Interviewer: The target is a bacterial hotdog fold thioesterase, with this sequence: MVQTIGIEYTAIGDDYLTAIMPVDRRTKQPAGLLHGGASVALAETLGSVASYLCVDAQQYDCVGLEINASHLRAVREGTVRGTARPIKLGKRMHVWEIKISDDRQRLVCVSRLTVAVVPKNNHNT

The starting minibinder is: MSETMKQLIAIAERIEGEEEMKEAKKEAEKIRDGISEAEKARIRKEMDAYINGLTFRERFNVRYVVETAAQ

Computed backbone of the complex, before any changes:
């Protein structure tokens, strides 16, 4: 998914993760605008990866429970930039806010991702 | 710790921004092309043990480089 639609990470902070995604043939709907589903894919990717960075991945899995998105601005070309920031980092649940903006920093999509933090099964590998 | 893992950690430690992420990816891809599937599996395990005590940013940088090399 990430390679297929051209997601590239651009920044990593103390508790946030930023990536860009091209607005091109891979991410457009037939009418030539950035597909809302592509925006959701960027949001899910950012929040899911960010959740794994917050847990001991040897002991816990992060499972997406729910994502919502509001599509606020059409984009025809260029790139969009998404940043995931935490709303809540609980022991068993993370909630991320993902804001996606265009090249002029105008808001294109706002999304919330809920992630369940679940223990891995014990197994010898 | 394997020599391959030491190389990847050094690459990850140089990541300060977008340009360094691009260079780190290229360096990790060169390493990937020169290691066996057994070594790819080993560095994934070494990564999991290594990153547990690191910060959010450090975990990302190491994971980014190691996952690239283990593709």
């Amino acid at each position: 998914m990430v390679q297929t639609i051209g997601i590239e990470y651009t920044a990593i902070g103390d508790d946030y993760l930023t990536a860009i995604m091209p607005v091109d043939r891979r991410t457009k709907q037939p009418a030539g605008l950035l597909h809302g589903g592509a925006s959701v894919a960027l949001a899910e990717t950012l929040g899911s990866v960010a959740s794994y960075l917050c847990v001991d991945a040897q002991q816990y899995d992060c499972v997406g429970l729910e994502i919502n998105a509001s599509h606020l601005r059409a984009v025809r070309e260029g790139t969009v930039r998404g940043t995931a920031r935490p709303i809540k980092l609980g022991k068993r649940m993370h909630v991320w806010e993902i804001k996606i903006s265009d090249d002029r920093q105008r808001l294109v999509c706002v999304s919330r991702l809920t992630v369940a933090v679940v223990p891995k099964n014990n197994h010898n590998t | 710790m394997s020599e391959t893992m030491k190389q990847l950690i050094a690459i990850a430690e140089r990541i300060e921004g977008e340009e360094e992420m691009k260079e780190a990816k290229k360096e990790a891809e060169k390493i990937r092309d020169g290691i066996s599937e057994a070594e790819k599996a080993r560095i994934r395990k070494e990564m999991d043990a290594y990153i547990n005590g690191l910060t959010f940013r450090e975990r990302f940088n190491v994971r980014y480089v190691v996952e690239t090399a283990a593709q």

Designer: All structures and binding outcomes here are computed, not measured.

Interviewer: True or false: changing the binder's arginine 63 to leucine and tyrosine 64 to arginine strengthens predicted binding.

Designer: True, and both mutations carry forward. In the binder's fourth helix, Arg63 only grazes the target, whereas Leu63 rests against its Tyr52 and Leu53, a surface suited to nonpolar side chains. Position 64 still meets the target's Tyr9. The binder's Asp48 also gains a hydrogen bond to target Tyr52 and a salt bridge to target Lys120. Neither mutation can take sole credit.

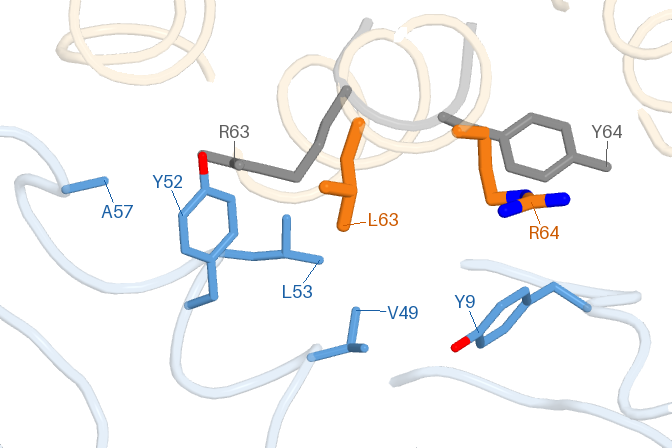
Arginine 63 to leucine and tyrosine 64 to arginine near Tyr9, Tyr52 and Leu53, with old side chains gray, new ones orange and target residues blue. Only one of the repeated predictions is pictured each time, with dashes for its possible hydrogen bonds; only those that persist from model to model count as bonds in the text.

Interviewer: Explain what glutamate 18 to aspartate, alanine 49 to lysine and arginine 57 to lysine do together.

Designer: They impair predicted binding and are dropped. Lys57 still touches the target's Ile12 but loses arginine's hydrogen bond to its backbone. Contacts at the other positions are unchanged, and the cause isn't isolated.

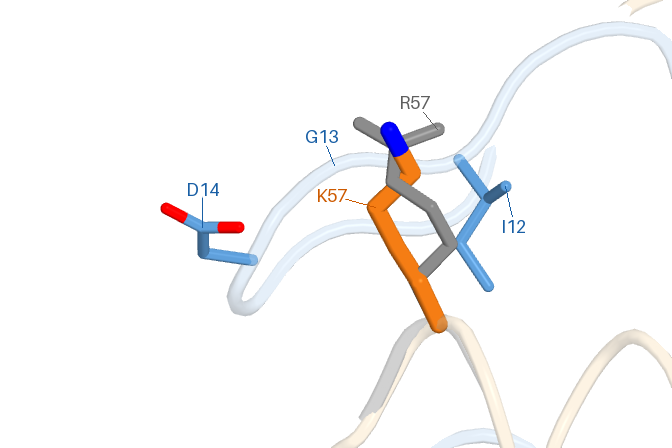
Arginine 57 to lysine beside the target's Ile12, Gly13 and Asp14.

Interviewer: Predict how glutamate 18 to arginine with aspartate 48 to glycine shifts affinity.

Designer: Sharply downward in the model, which finds no reliable binding arrangement. Glycine removes the side chain that reaches the target's Tyr52, Ala57 and Lys120, and may loosen the binder's third helix. Glu18 has little contact to lose, so I suspect position 48.

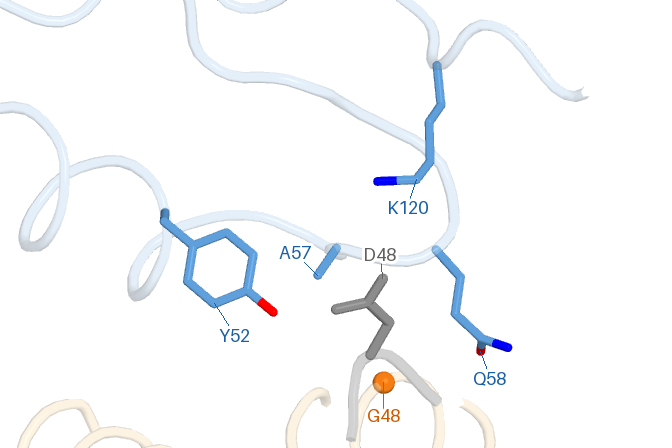
Aspartate 48 to glycine near the target's Tyr52, Ala57 and Lys120.

Interviewer: True or false: aspartate 48 to glutamate with isoleucine 51 to valine improves the prediction.

Designer: False; predicted binding is far weaker, and the binder's placement becomes uncertain. Glutamate keeps the charge but reaches farther, while valine shortens a side chain lying against the target's Tyr52. Either could spoil the fit.

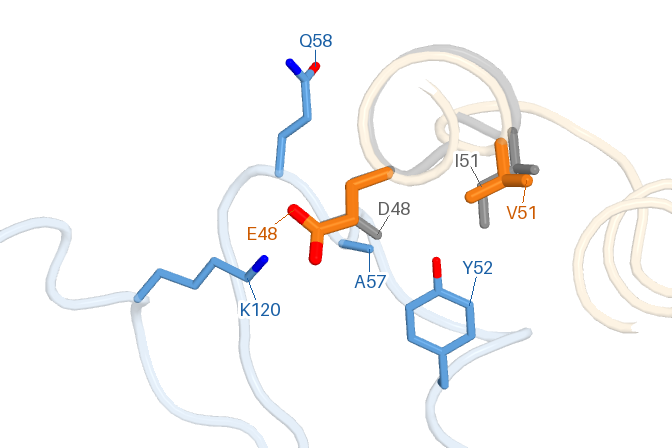
Aspartate 48 to glutamate and isoleucine 51 to valine, overlaid on the earlier pose near the target's Tyr52 and Lys120.

Interviewer: What does methionine 21 to phenylalanine do?

Designer: It weakens predicted binding. Met21, in the second helix, brushes the target's Tyr9, while Phe21 makes no lasting contact. A rigid ring may fit less readily than a flexible chain.

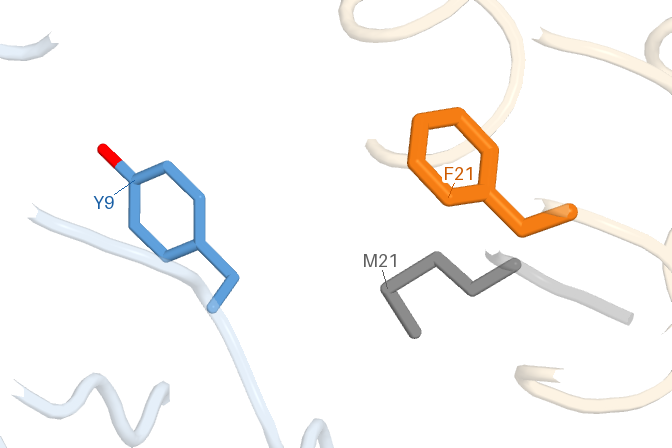
Methionine 21 to phenylalanine near the target's Tyr9.

Interviewer: Which way does affinity move with phenylalanine 56 to valine, arginine 57 to tryptophan and glutamine 71 to glutamate?

Designer: Far downward, the model predicts, with no dependable docking. Phe56 nestles between the target's Ile12 to Tyr16 stretch and its helical Ala50, Leu53 and Cys54. Valine probably can't fill that space, though the other mutations may contribute.

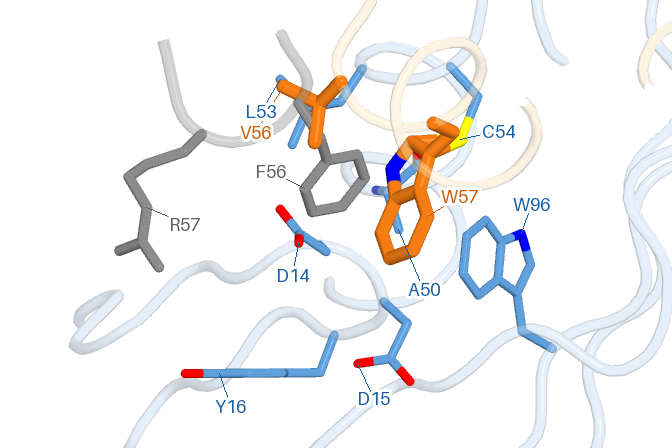
Phenylalanine 56 to valine and arginine 57 to tryptophan near the target's Asp14, Tyr16, Leu53 and Cys54.

Interviewer: True or false: glutamate 18 to valine with phenylalanine 60 to leucine strengthens binding.

Designer: False; the prediction is much worse and gives no trustworthy complex. Phe60 covers the target's Tyr9, Ile12, Leu17 and Leu53. Leucine is hydrophobic too, but may be too small to span them. Valine's share is unknown.

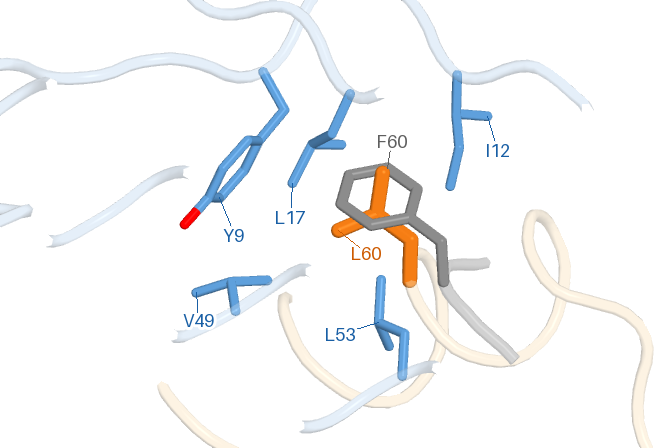
Phenylalanine 60 to leucine among the target's Tyr9, Ile12, Leu17 and Leu53.

Interviewer: Explain the effect of aspartate 48 to asparagine.

Designer: It greatly impairs predicted binding. Asn48 keeps the hydrogen bond to the target's Tyr52 and the contact with its Ala57, but loses the salt bridge to its Lys120. With the shape nearly unchanged, the negative charge appears to matter.

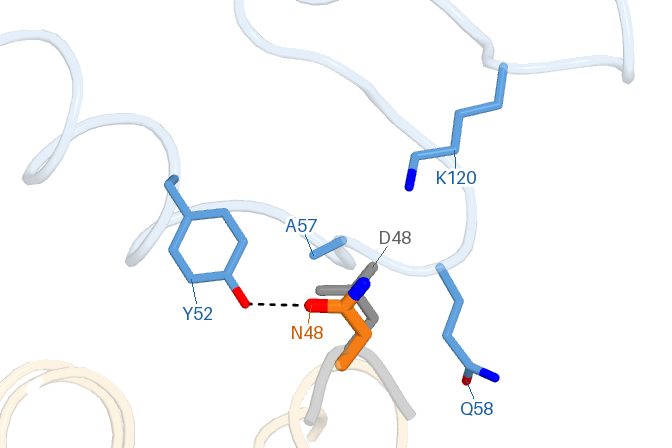
Aspartate 48 to asparagine near the target's Tyr52, Ala57 and Lys120.

Interviewer: Predict the shift from phenylalanine 56 to asparagine.

Designer: Affinity likely plunges, and the model can't place the binder convincingly. This mutation comes alone, so Phe56 itself matters. A small polar amide presumably can't replace the nonpolar surface its ring buries.

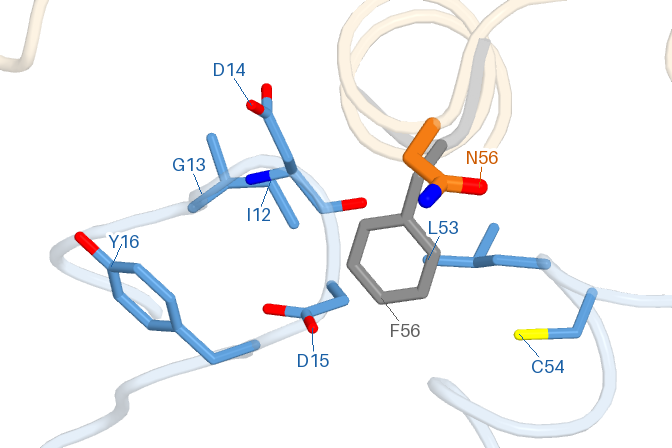
Phenylalanine 56 to asparagine, overlaid on the earlier pose near the target's Ile12, Tyr16, Leu53 and Cys54.

Interviewer: True or false: leucine 63 to tryptophan strengthens binding.

Designer: True, predicted binding improves, making this candidate the best design so far. Trp63 keeps the contacts with the target's Tyr52 and Leu53 and adds its Tyr9 and Val49. The broad ring spans the target's helix and strand, probably burying surface that leucine leaves open.

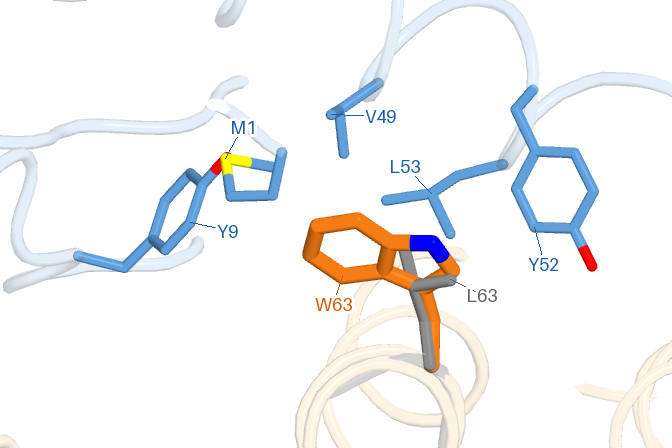
Leucine 63 to tryptophan among the target's Tyr9, Val49, Tyr52 and Leu53.

Interviewer: What do arginine 57 to lysine and arginine 64 to tyrosine do?

Designer: They enhance predicted binding, and both stay. Lys57 again gives up the backbone hydrogen bond to the target's Ile12, so that bond seems dispensable. The restored Tyr64 touches the target's Tyr9, as arginine does. A ring may suit that aromatic neighbor, but the contacts don't explain the gain.

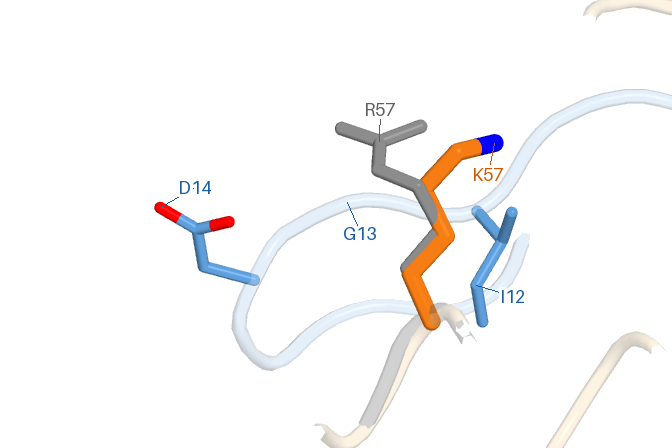
Arginine 57 to lysine beside the target's Ile12, Gly13 and Asp14.

Interviewer: Where do glutamate 18 to arginine, glutamate 29 to lysine and glutamine 71 to methionine take affinity?

Designer: Upward in the prediction, so all three join the best design so far. Arg18 keeps a contact with the target's Thr10 and adds a salt bridge to its Glu8, which glutamate would repel. Met71 trades a hydrogen bond to the target's Gln3 for packing, Lys29 stays off the interface, and the binder's Met21 gains target Ile12. The salt bridge is a plausible contributor, and Arg18's earlier setback now looks more like Gly48's doing.

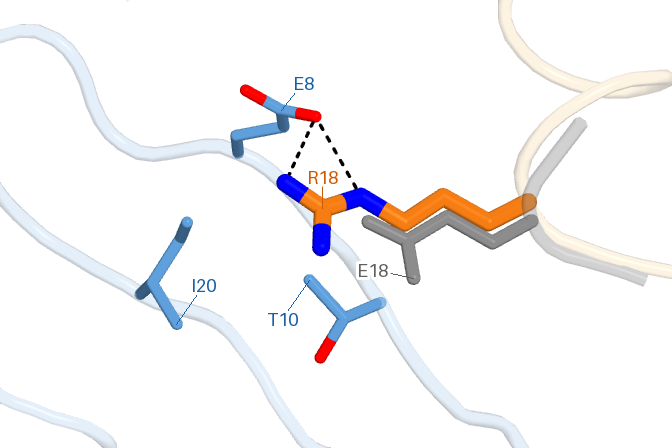
Glutamate 18 to arginine near the target's Glu8 and Thr10.

Interviewer: True or false: lysine 57 to phenylalanine strengthens binding.

Designer: False; predicted binding gets weaker. Phe57 keeps the target's Ile12 but loses its Gly13. With the target's Asp14 nearby, this spot may prefer a flexible, positive side chain.

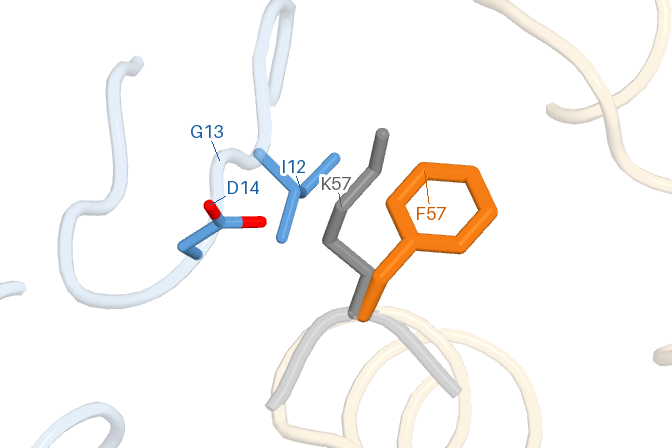
Lysine 57 to phenylalanine beside the target's Ile12, Gly13 and Asp14.

Interviewer: Explain what arginine 59 to glutamate does.

Designer: It severely impairs predicted binding, leaving no credible docked structure. Arg59 donates hydrogen bonds to the backbone of the target's Leu53 and Val55, where a helix ends. Glutamate can't donate them, and its charge is probably unwelcome beside those carbonyl oxygens.

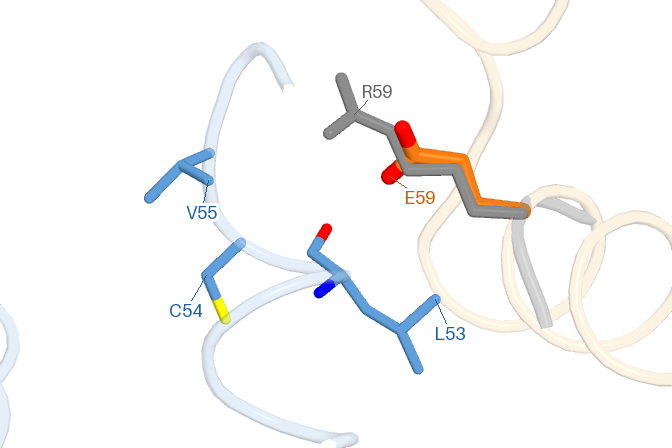
Arginine 59 to glutamate near the target's Leu53, Cys54 and Val55.

Interviewer: Predict the shift from aspartate 48 to glutamine with arginine 59 to glutamate.

Designer: Steeply downward in the model, with the pose unresolved. Glu59 does that alone, so we learn little about Gln48. The Asp48 it replaces still hydrogen bonds to the target's Tyr52, though by now it shows no salt bridge.

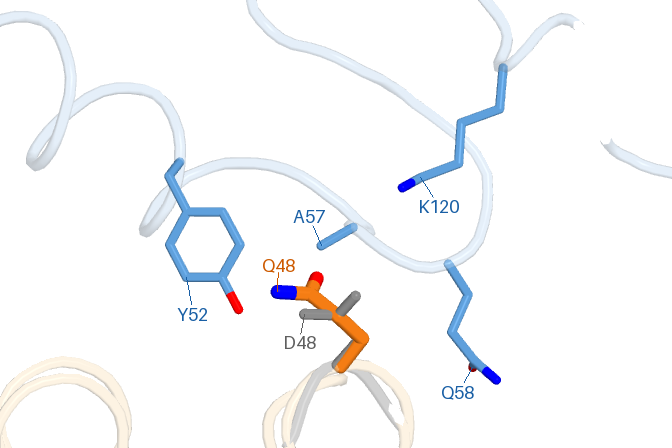
Aspartate 48 to glutamine, overlaid on the earlier pose near the target's Tyr52, Ala57 and Lys120.

Interviewer: True or false: alanine 49 to histidine, isoleucine 51 to aspartate and phenylalanine 60 to methionine strengthen binding.

Designer: False; predicted binding is far weaker, with no clear placement. Histidine adds bulk by the target's Gln58, aspartate puts a charge where isoleucine meets its Tyr52, and methionine removes the ring over its hydrophobic patch. Any could be responsible.

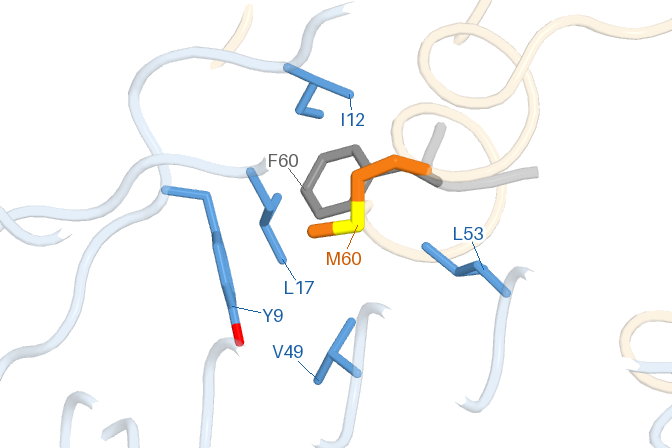
Phenylalanine 60 to methionine among the target's Tyr9, Ile12, Leu17 and Leu53.

Interviewer: What do methionine 21 to isoleucine, lysine 57 to methionine and arginine 59 to histidine do?

Designer: They greatly weaken predicted binding. His59 keeps the hydrogen bond to the target's Leu53 but loses the one to its Val55. Ile21 shifts to the target's Thr10 and Ala11, and Met57 adds a contact with its Asp14. The binder's Lys25 replaces Arg18 as the partner of target Glu8, and the binder's Asp48 loses target Tyr52 and Ala57. The new contacts apparently don't offset the losses.

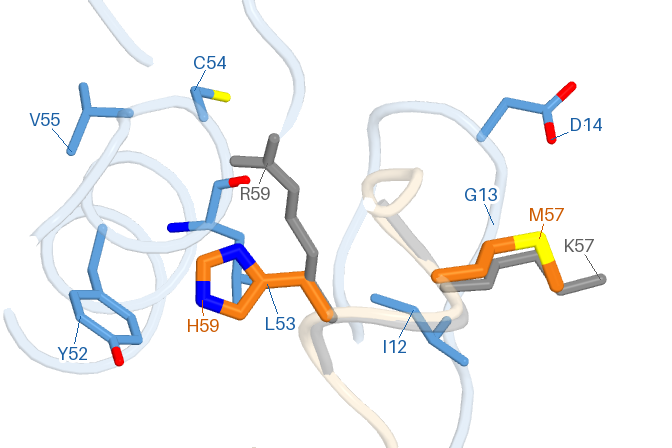
Arginine 59 to histidine and lysine 57 to methionine near the target's Ile12, Asp14, Leu53 and Val55.

Interviewer: Which way does affinity go with arginine 32 to asparagine, arginine 59 to glutamate and phenylalanine 60 to leucine?

Designer: Far downward, by prediction, and no stable arrangement emerges. Arg32 has no lasting target contact. Glu59 could account for the drop by itself, so Leu60's cost remains unclear.

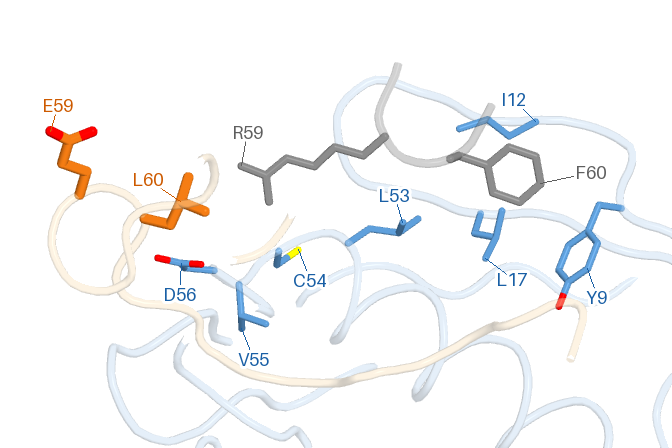
Phenylalanine 60 to leucine and arginine 59 to glutamate, overlaid on the earlier pose near the target's Tyr9, Ile12, Leu53 and Val55.

Interviewer: Which candidate is best overall?

Designer: The one that differs from the start by Arg18, Lys29, Lys57, Trp63 and Met71. It is predicted to bind far better, with a confidently modelled interface.

Its sequence is: MSETMKQLIAIAERIEGREEMKEAKKEAKKIRDGISEAEKARIRKEMDAYINGLTFKERFNVWYVVETAAM

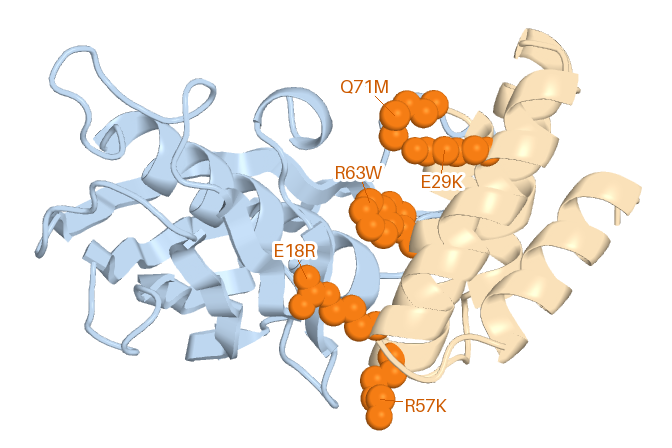
The final complex, with the target pale blue, the binder pale orange and side chains that differ from the start as orange spheres.

Interviewer: What does this target want from a binder?

Designer: The predictions favor large aromatic side chains on the binder's fourth helix. Phe56, Phe60 and Trp63 cover the surface around the target's Tyr9, Ile12, Tyr52 and Leu53. Around that core, they favor Arg59 donating hydrogen bonds to the target's backbone, and a short, negative Asp48 by its Tyr52.

With less certainty, they favor Arg18 opposite the target's Glu8, a flexible Met21, a nonpolar Ile51, a positive residue at 57 and Tyr64. They argue against a small polar residue at binder position 56, an acid at 59, a neutral amide at 48, and phenylalanine at 21 or 57. Shrinking Phe60 also looks risky, though that change never appears alone.